A phenylalanine sits on a helix of the target, a YopX domain-containing protein from Mitsuokella, in a neighborhood of both oily and charged side chains. The binder is a 63-residue miniprotein. Every structure here is a computed model, and every binding outcome is a prediction drawn from those models.

Target sequence: MSKYEKMAKYLGVEMNAPFNVKAATGYIFGCPYRVTENGIYDRSGNRAQLNELGAMFSGTTKIVPCENKREAMHMGDIFYYIDIDGNIKYGYWMNECKHLGIFGNVFKNKDEAREYSNKIQVILNNRK

Starting binder: GVYVFKIDGYVLIIDDDGEEVKAIPASEVNPKPLPSKNPDDLSEEEQYDIAILFMEKIVELRQ

The starting design has no reliable placement on the target. Each trial makes several swaps in the best binder so far, called the template, and is compared with it.

## Trial 1: Two loop positions

What do the loop swaps D8Q/P35A do?

Prediction: The variant ranks lower and is dropped. Removing a charge and a rigid proline leaves the binder without a dependable pose, so no contacts explain the result.

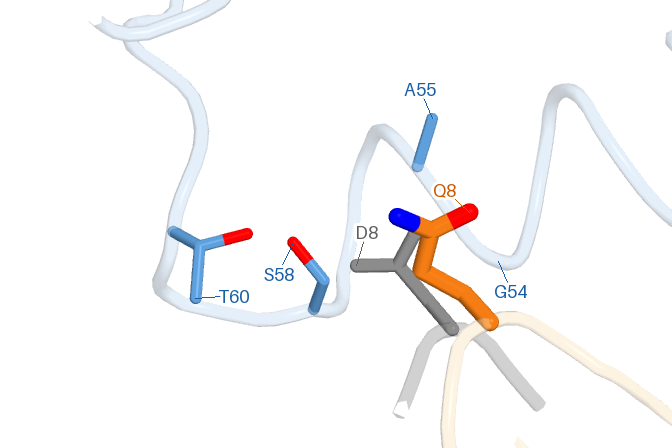
D8Q near target Gly54, Ala55, Ser58 and Thr60, with the old side chain gray, the new one orange and target residues blue. Each close-up shows one of several predicted models, with close polar atoms joined by dashes; the text counts only contacts that most of the models share.

## Trial 2: Three aromatic rings

How does the binder's helix fare with D49Y/I50Y/I52F?

Prediction: It underperforms in silico. Aromatic rings offer broad packing surfaces, but the model finds no convincing place for them on the target.

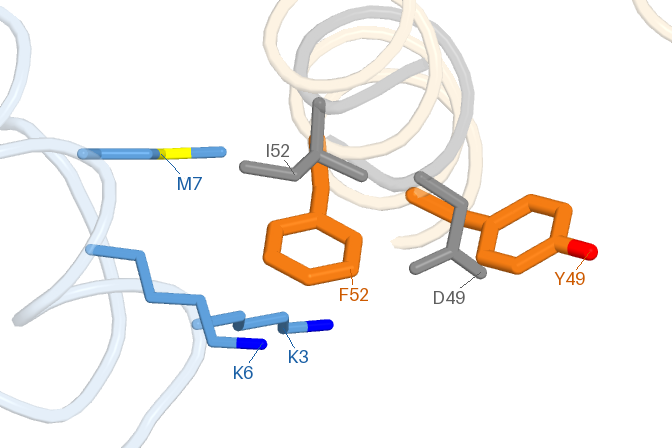
I52F and D49Y near target Lys3, Lys6 and Met7.

## Trial 3: Replacing two tyrosines

What follows from Y10L/Y48R, in a strand and the helix?

Prediction: The effect is negative. The binder trades two rings for a leucine and a positive charge, and its placement remains too uncertain to say why this hurts.

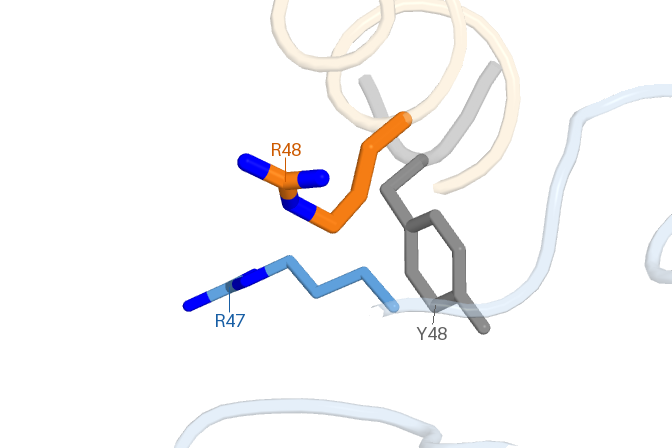
Y48R near target Arg47, with the old binder laid onto the new pose.

## Trial 4: Three acidic positions

Does D8Y/E44L/D49E change the picture?

Prediction: It scores below the template. A loop acid and a helix acid turn hydrophobic and another helix acid lengthens, still with no trustworthy interface to interpret.

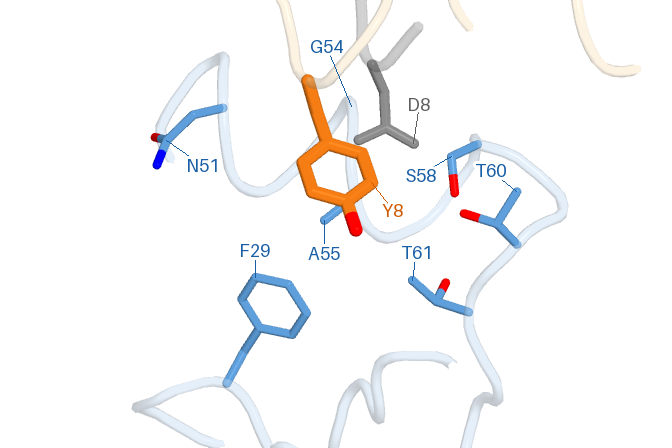
D8Y near target Phe29, Asn51, Gly54, Ala55 and Ser58.

## Trial 5: Moving a ring

What about Y10L/I50F, which takes a ring off a strand and puts one on the helix?

Prediction: The pair is expected to weaken binding. The pose is again unresolved, and the starting design remains the template.

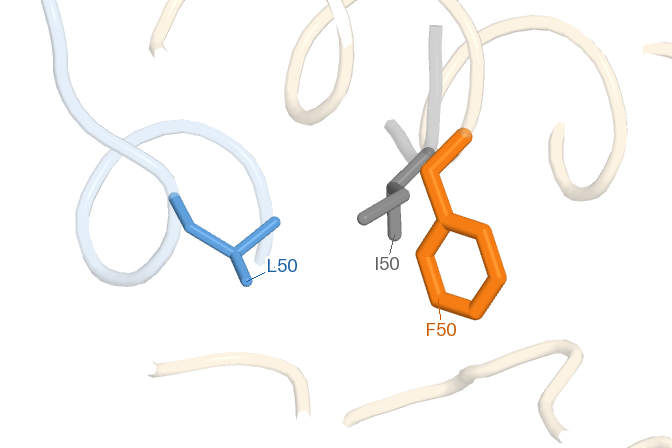
I50F near target Leu50.

## Trial 6: Along the helix

How does Q47T/Y48D/I52F compare?

Prediction: It ranks higher and becomes the template. A confident pose appears. Binder Asp48 forms a salt bridge with target Arg47, and both hydrogen-bonds to and packs against target Tyr4. Binder Thr47 rests on target Leu50, while binder Phe52 lies against target Lys3, Lys6 and Met7.

An acid complements arginine, and a ring can cover methionine and the hydrocarbon stems of lysines. No single swap can take the credit, and I52F gave no settled pose with its partners in trial 2.

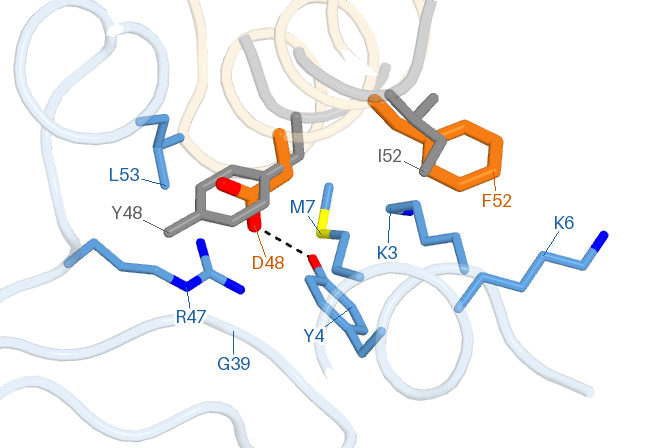
Y48D and I52F with target Lys3, Tyr4, Lys6, Met7 and Arg47.

## Trial 7: The helix's first turns

What happens with E44P/E45D/F52Y?

Prediction: The set is expected to strengthen binding and is carried forward. Binder Glu44 had a salt bridge with target Arg47. Pro44 keeps only the packing, and the bridge passes to binder Asp45, where glutamate had just grazed the arginine. Proline often suits the start of a helix, which may help. Binder Tyr52 touches the same residues as the phenylalanine did.

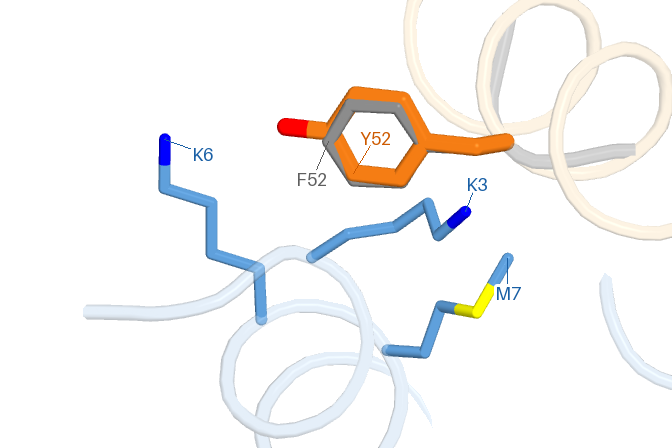
F52Y with target Lys3, Lys6 and Met7.

## Trial 8: An amide and a longer acid

With a pose established, what does D8Q/D16E do?

Prediction: It ranks about level, so the template stays. In the binder's loop, Asp8 packs against target Gly54 and Ser58 and hydrogen-bonds to Ser58 and Thr60. Gln8 gives up those bonds but adds packing on target Ala55, possibly an even trade. Binder position 16 has no lasting contact either way.

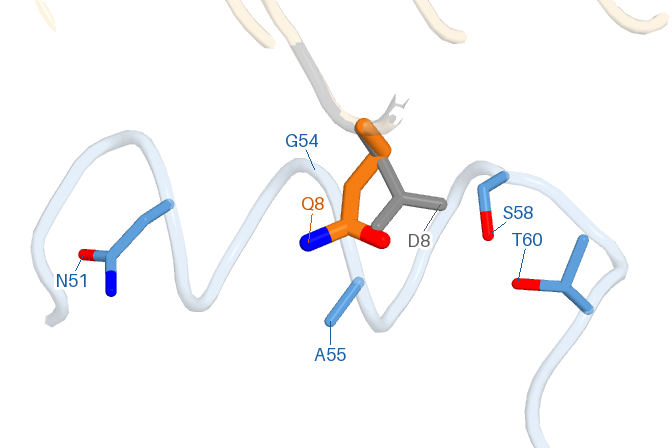
D8Q with target Asn51, Gly54, Ala55, Ser58 and Thr60.

## Trial 9: Two amides and an isoleucine

Does D8Q/D49N/V59I shift the ranking?

Prediction: The effect is roughly neutral, and the swaps are set aside. Binder Gln8 repeats its trade. On the helix, Asn49 replaces a salt bridge to target Lys3 with a hydrogen bond, suggesting that the charge is optional. Binder Ile59 packs against target Tyr10, as valine did.

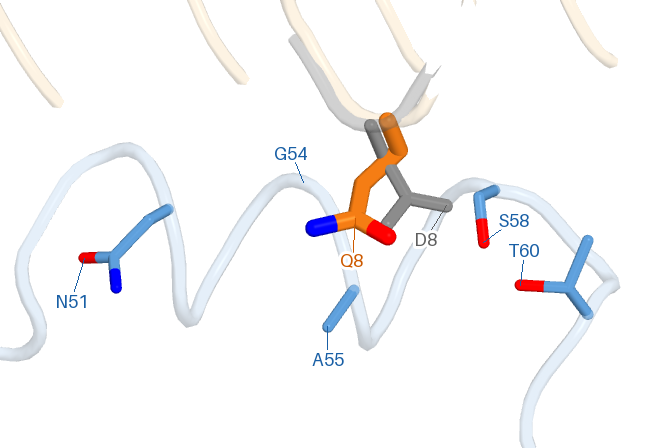
D8Q with target Asn51, Gly54, Ala55, Ser58 and Thr60.

## Trial 10: Strand, loop and helix

How does the binder respond to I7T/D8N/A51L?

Prediction: It scores below the template. Binder Ile7 had packed against target Leu50 and Gly54, whereas Thr7 only brushes target Ser58, and binder Asn8 loses the loop's hydrogen bonds. Binder Leu51 adds target Met7 to alanine's contacts with Leu53 and Phe57.

Elsewhere, binder Tyr52 and Met55 gain contacts with target Lys6, but binder Ile50 leaves target Leu50 and binder Phe54 leaves target Gly54 and Ser58. The larger leucine may wedge the helices apart, though the other swaps could also be responsible.

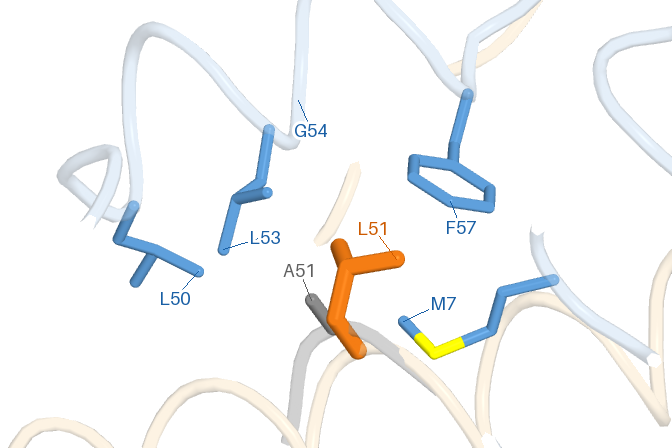
A51L with target Met7, Leu50, Leu53, Gly54 and Phe57.

## Trial 11: Two amides and a leucine

What comes of D8Q/P33L/D49N?

Prediction: The variant outperforms in silico and becomes the template. Binder Gln8 again trades aspartate's bonds for wider packing, but now also hydrogen-bonds to the backbone of target Asn51. Binder Asn49 again hydrogen-bonds to target Lys3.

Both swaps appeared in the neutral trial 9, so binder Leu33 may matter. Like the proline before it, this loop residue has no stable target contact, so any effect is probably indirect.

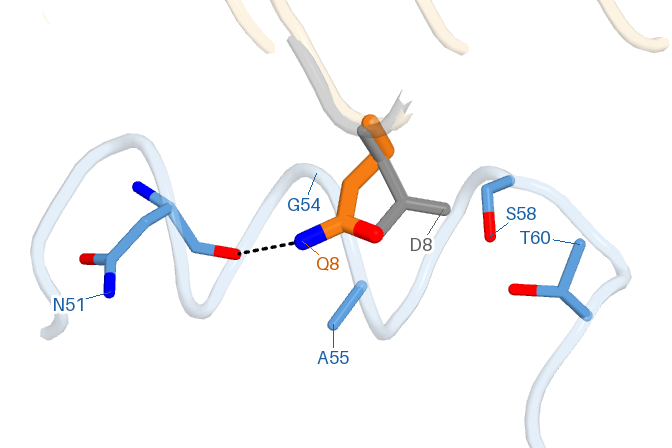
D8Q with target Asn51, Gly54, Ala55, Ser58 and Thr60.

## Trial 12: Reshaping hydrophobic groups

Where does I7V/N49F/I58L land?

Prediction: It ranks lower. The shorter binder Val7 keeps target Leu50 but loses Gly54. Binder Phe49 cannot make asparagine's hydrogen bond and hardly reaches target Lys3. Binder Leu58 packs against target Ser58, which isoleucine only skimmed, and binder Tyr52 and Met55 again pick up target Lys6. The losses seem to outweigh these gains.

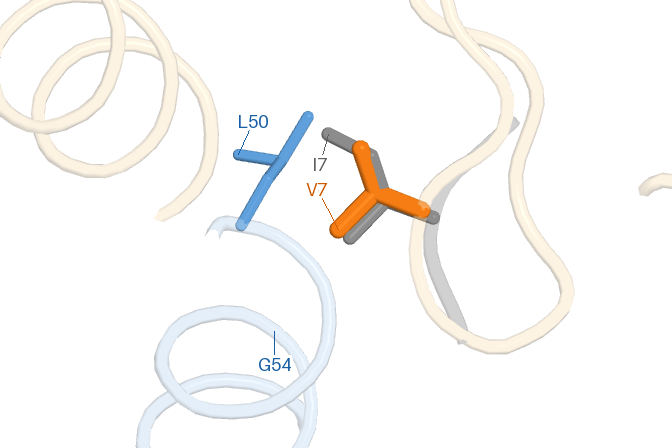
I7V with target Leu50 and Gly54.

## Trial 13: Two larger side chains

What is the effect of A23L/V59I?

Prediction: It is positive, and both swaps are kept. Binder Ile59 brings one more carbon than valine to the same partner, target Tyr10. Binder position 23, on a strand, makes no persistent target contact, though leucine might firm up the fold. V59I was also in the neutral trial 9, so the contacts leave the gain unexplained.

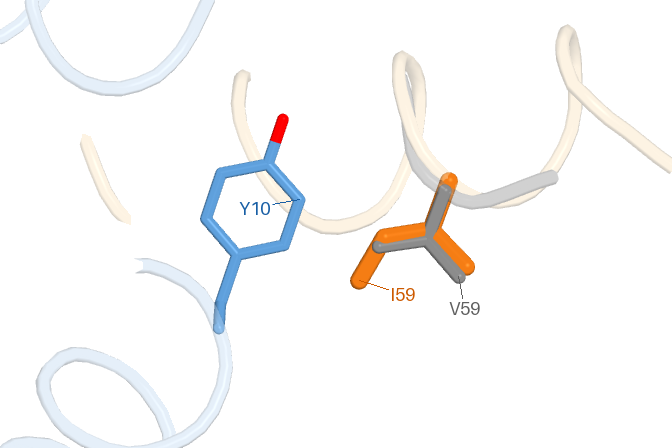
V59I with target Tyr10.

## Trial 14: The helix's far end

How does M55V/I58R/I59F perform?

Prediction: It scores far below the template. Binder Met55 spans target Met7, Tyr10 and Phe57, but the short, branched valine misses Met7. Binder Arg58 gains a hydrogen bond to the backbone of target Ser58, and binder Phe59 stays on target Tyr10. Meanwhile binder Ala51 loses target Phe57, and binder Phe54 loses target Gly54. One new polar bond apparently cannot repay the disrupted hydrophobic packing.

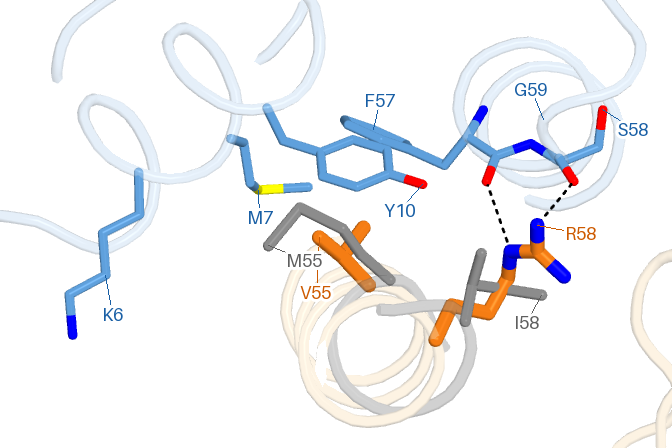
M55V and I58R with target Met7, Tyr10, Phe57 and Ser58.

## Trial 15: A hydroxyl and two strand positions

Does V2P/D15S/Y52F make a difference?

Prediction: It ranks about the same and is not adopted. Binder Phe52 matches tyrosine's packing on target Lys3, Lys6 and Met7. Neither strand position holds a contact with the target, before or after.

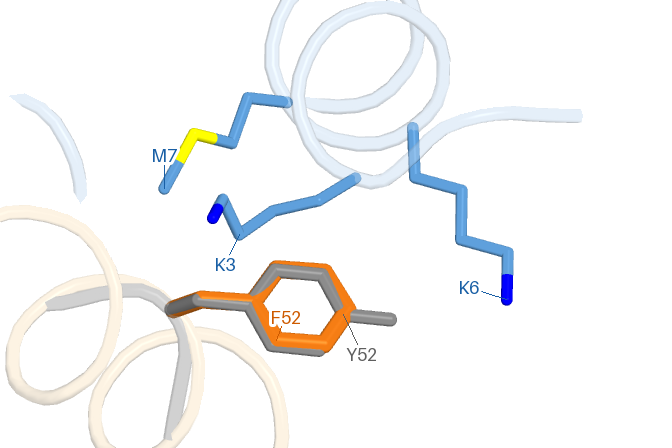
Y52F with target Lys3, Lys6 and Met7.

## Trial 16: A hydroxyl, a strand and a loop

And what of E20T/P39N/Y52F?

Prediction: Binding is expected to be essentially unchanged, and the template stays. Binder Asn39 gives up proline's packing on target Leu50, and binder position 20 remains out of contact. Binder Phe52 again keeps the ring's contacts, suggesting that the hydroxyl is dispensable.

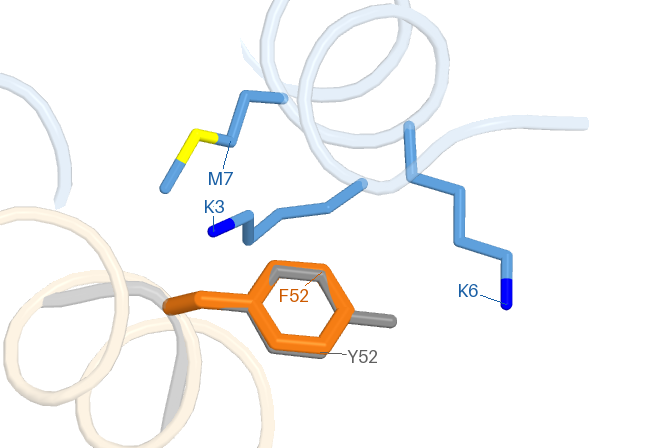
Y52F with target Lys3, Lys6 and Met7.

## Trial 17: Mid-helix and tip

What does A51D/F54L/R62L do?

Prediction: The set is expected to weaken binding greatly, and the confident pose vanishes. In the template, binder Ala51 nestles against target Leu53 and Phe57, and binder Phe54 covers target Gly54, Phe57 and Ser58. Binder Arg62 has only glancing contacts. Burying an acid among hydrophobic groups is costly, and leucine lacks the ring's flat face, so either could explain the drop.

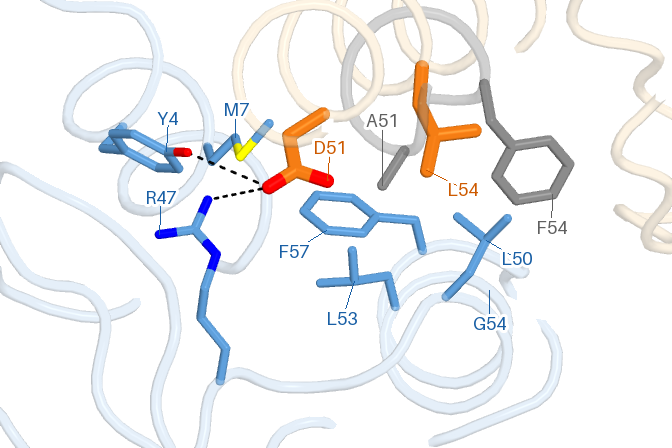
A51D and F54L with target Met7, Leu50, Leu53, Gly54 and Phe57.

## What the target wants

The best design comes from trial 13 and ranks far above the start, with a confidently predicted interface. It carries D8Q/A23L/P33L/E44P/E45D/Q47T/Y48D/D49N/I52Y/V59I.

Final binder: GVYVFKIQGYVLIIDDDGEEVKLIPASEVNPKLLPSKNPDDLSPDETDNIAYLFMEKIIELRQ

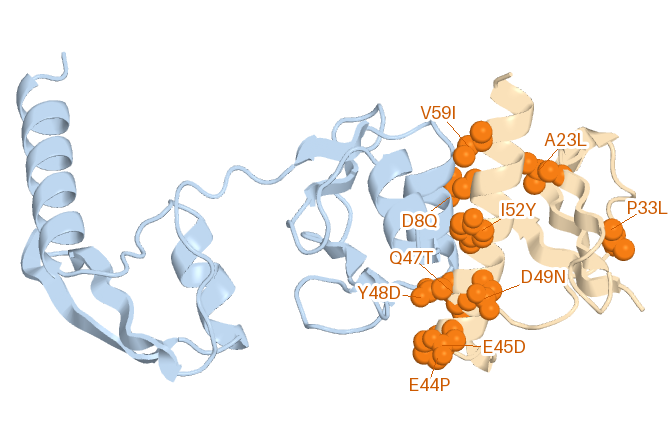
The final complex, with the target pale blue, the binder pale orange and side chains that differ from the start as orange spheres.

The predictions favor a helix with a closely fitted hydrophobic face. Binder position 51 suits a small alanine against target Leu53 and Phe57, position 54 a ring over target Gly54, and position 55 a long, flexible methionine reaching target Met7, Tyr10 and Phe57. Either phenylalanine or tyrosine serves at binder 52, and isoleucine at binder 59 meets target Tyr10. Binder Ile7, Thr47 and Ile50 gather around target Leu50.

At the rim, the models favor acids at binder 45 and 48 facing target Arg47, a hydrogen-bonding partner at binder 49 for target Lys3, and glutamine or aspartate at binder 8 beside target Ser58.

They argue against bulk or charge at binder 51, shorter side chains at 7, 54 and 55, and a ring at 49, although each of these was tested only alongside other swaps.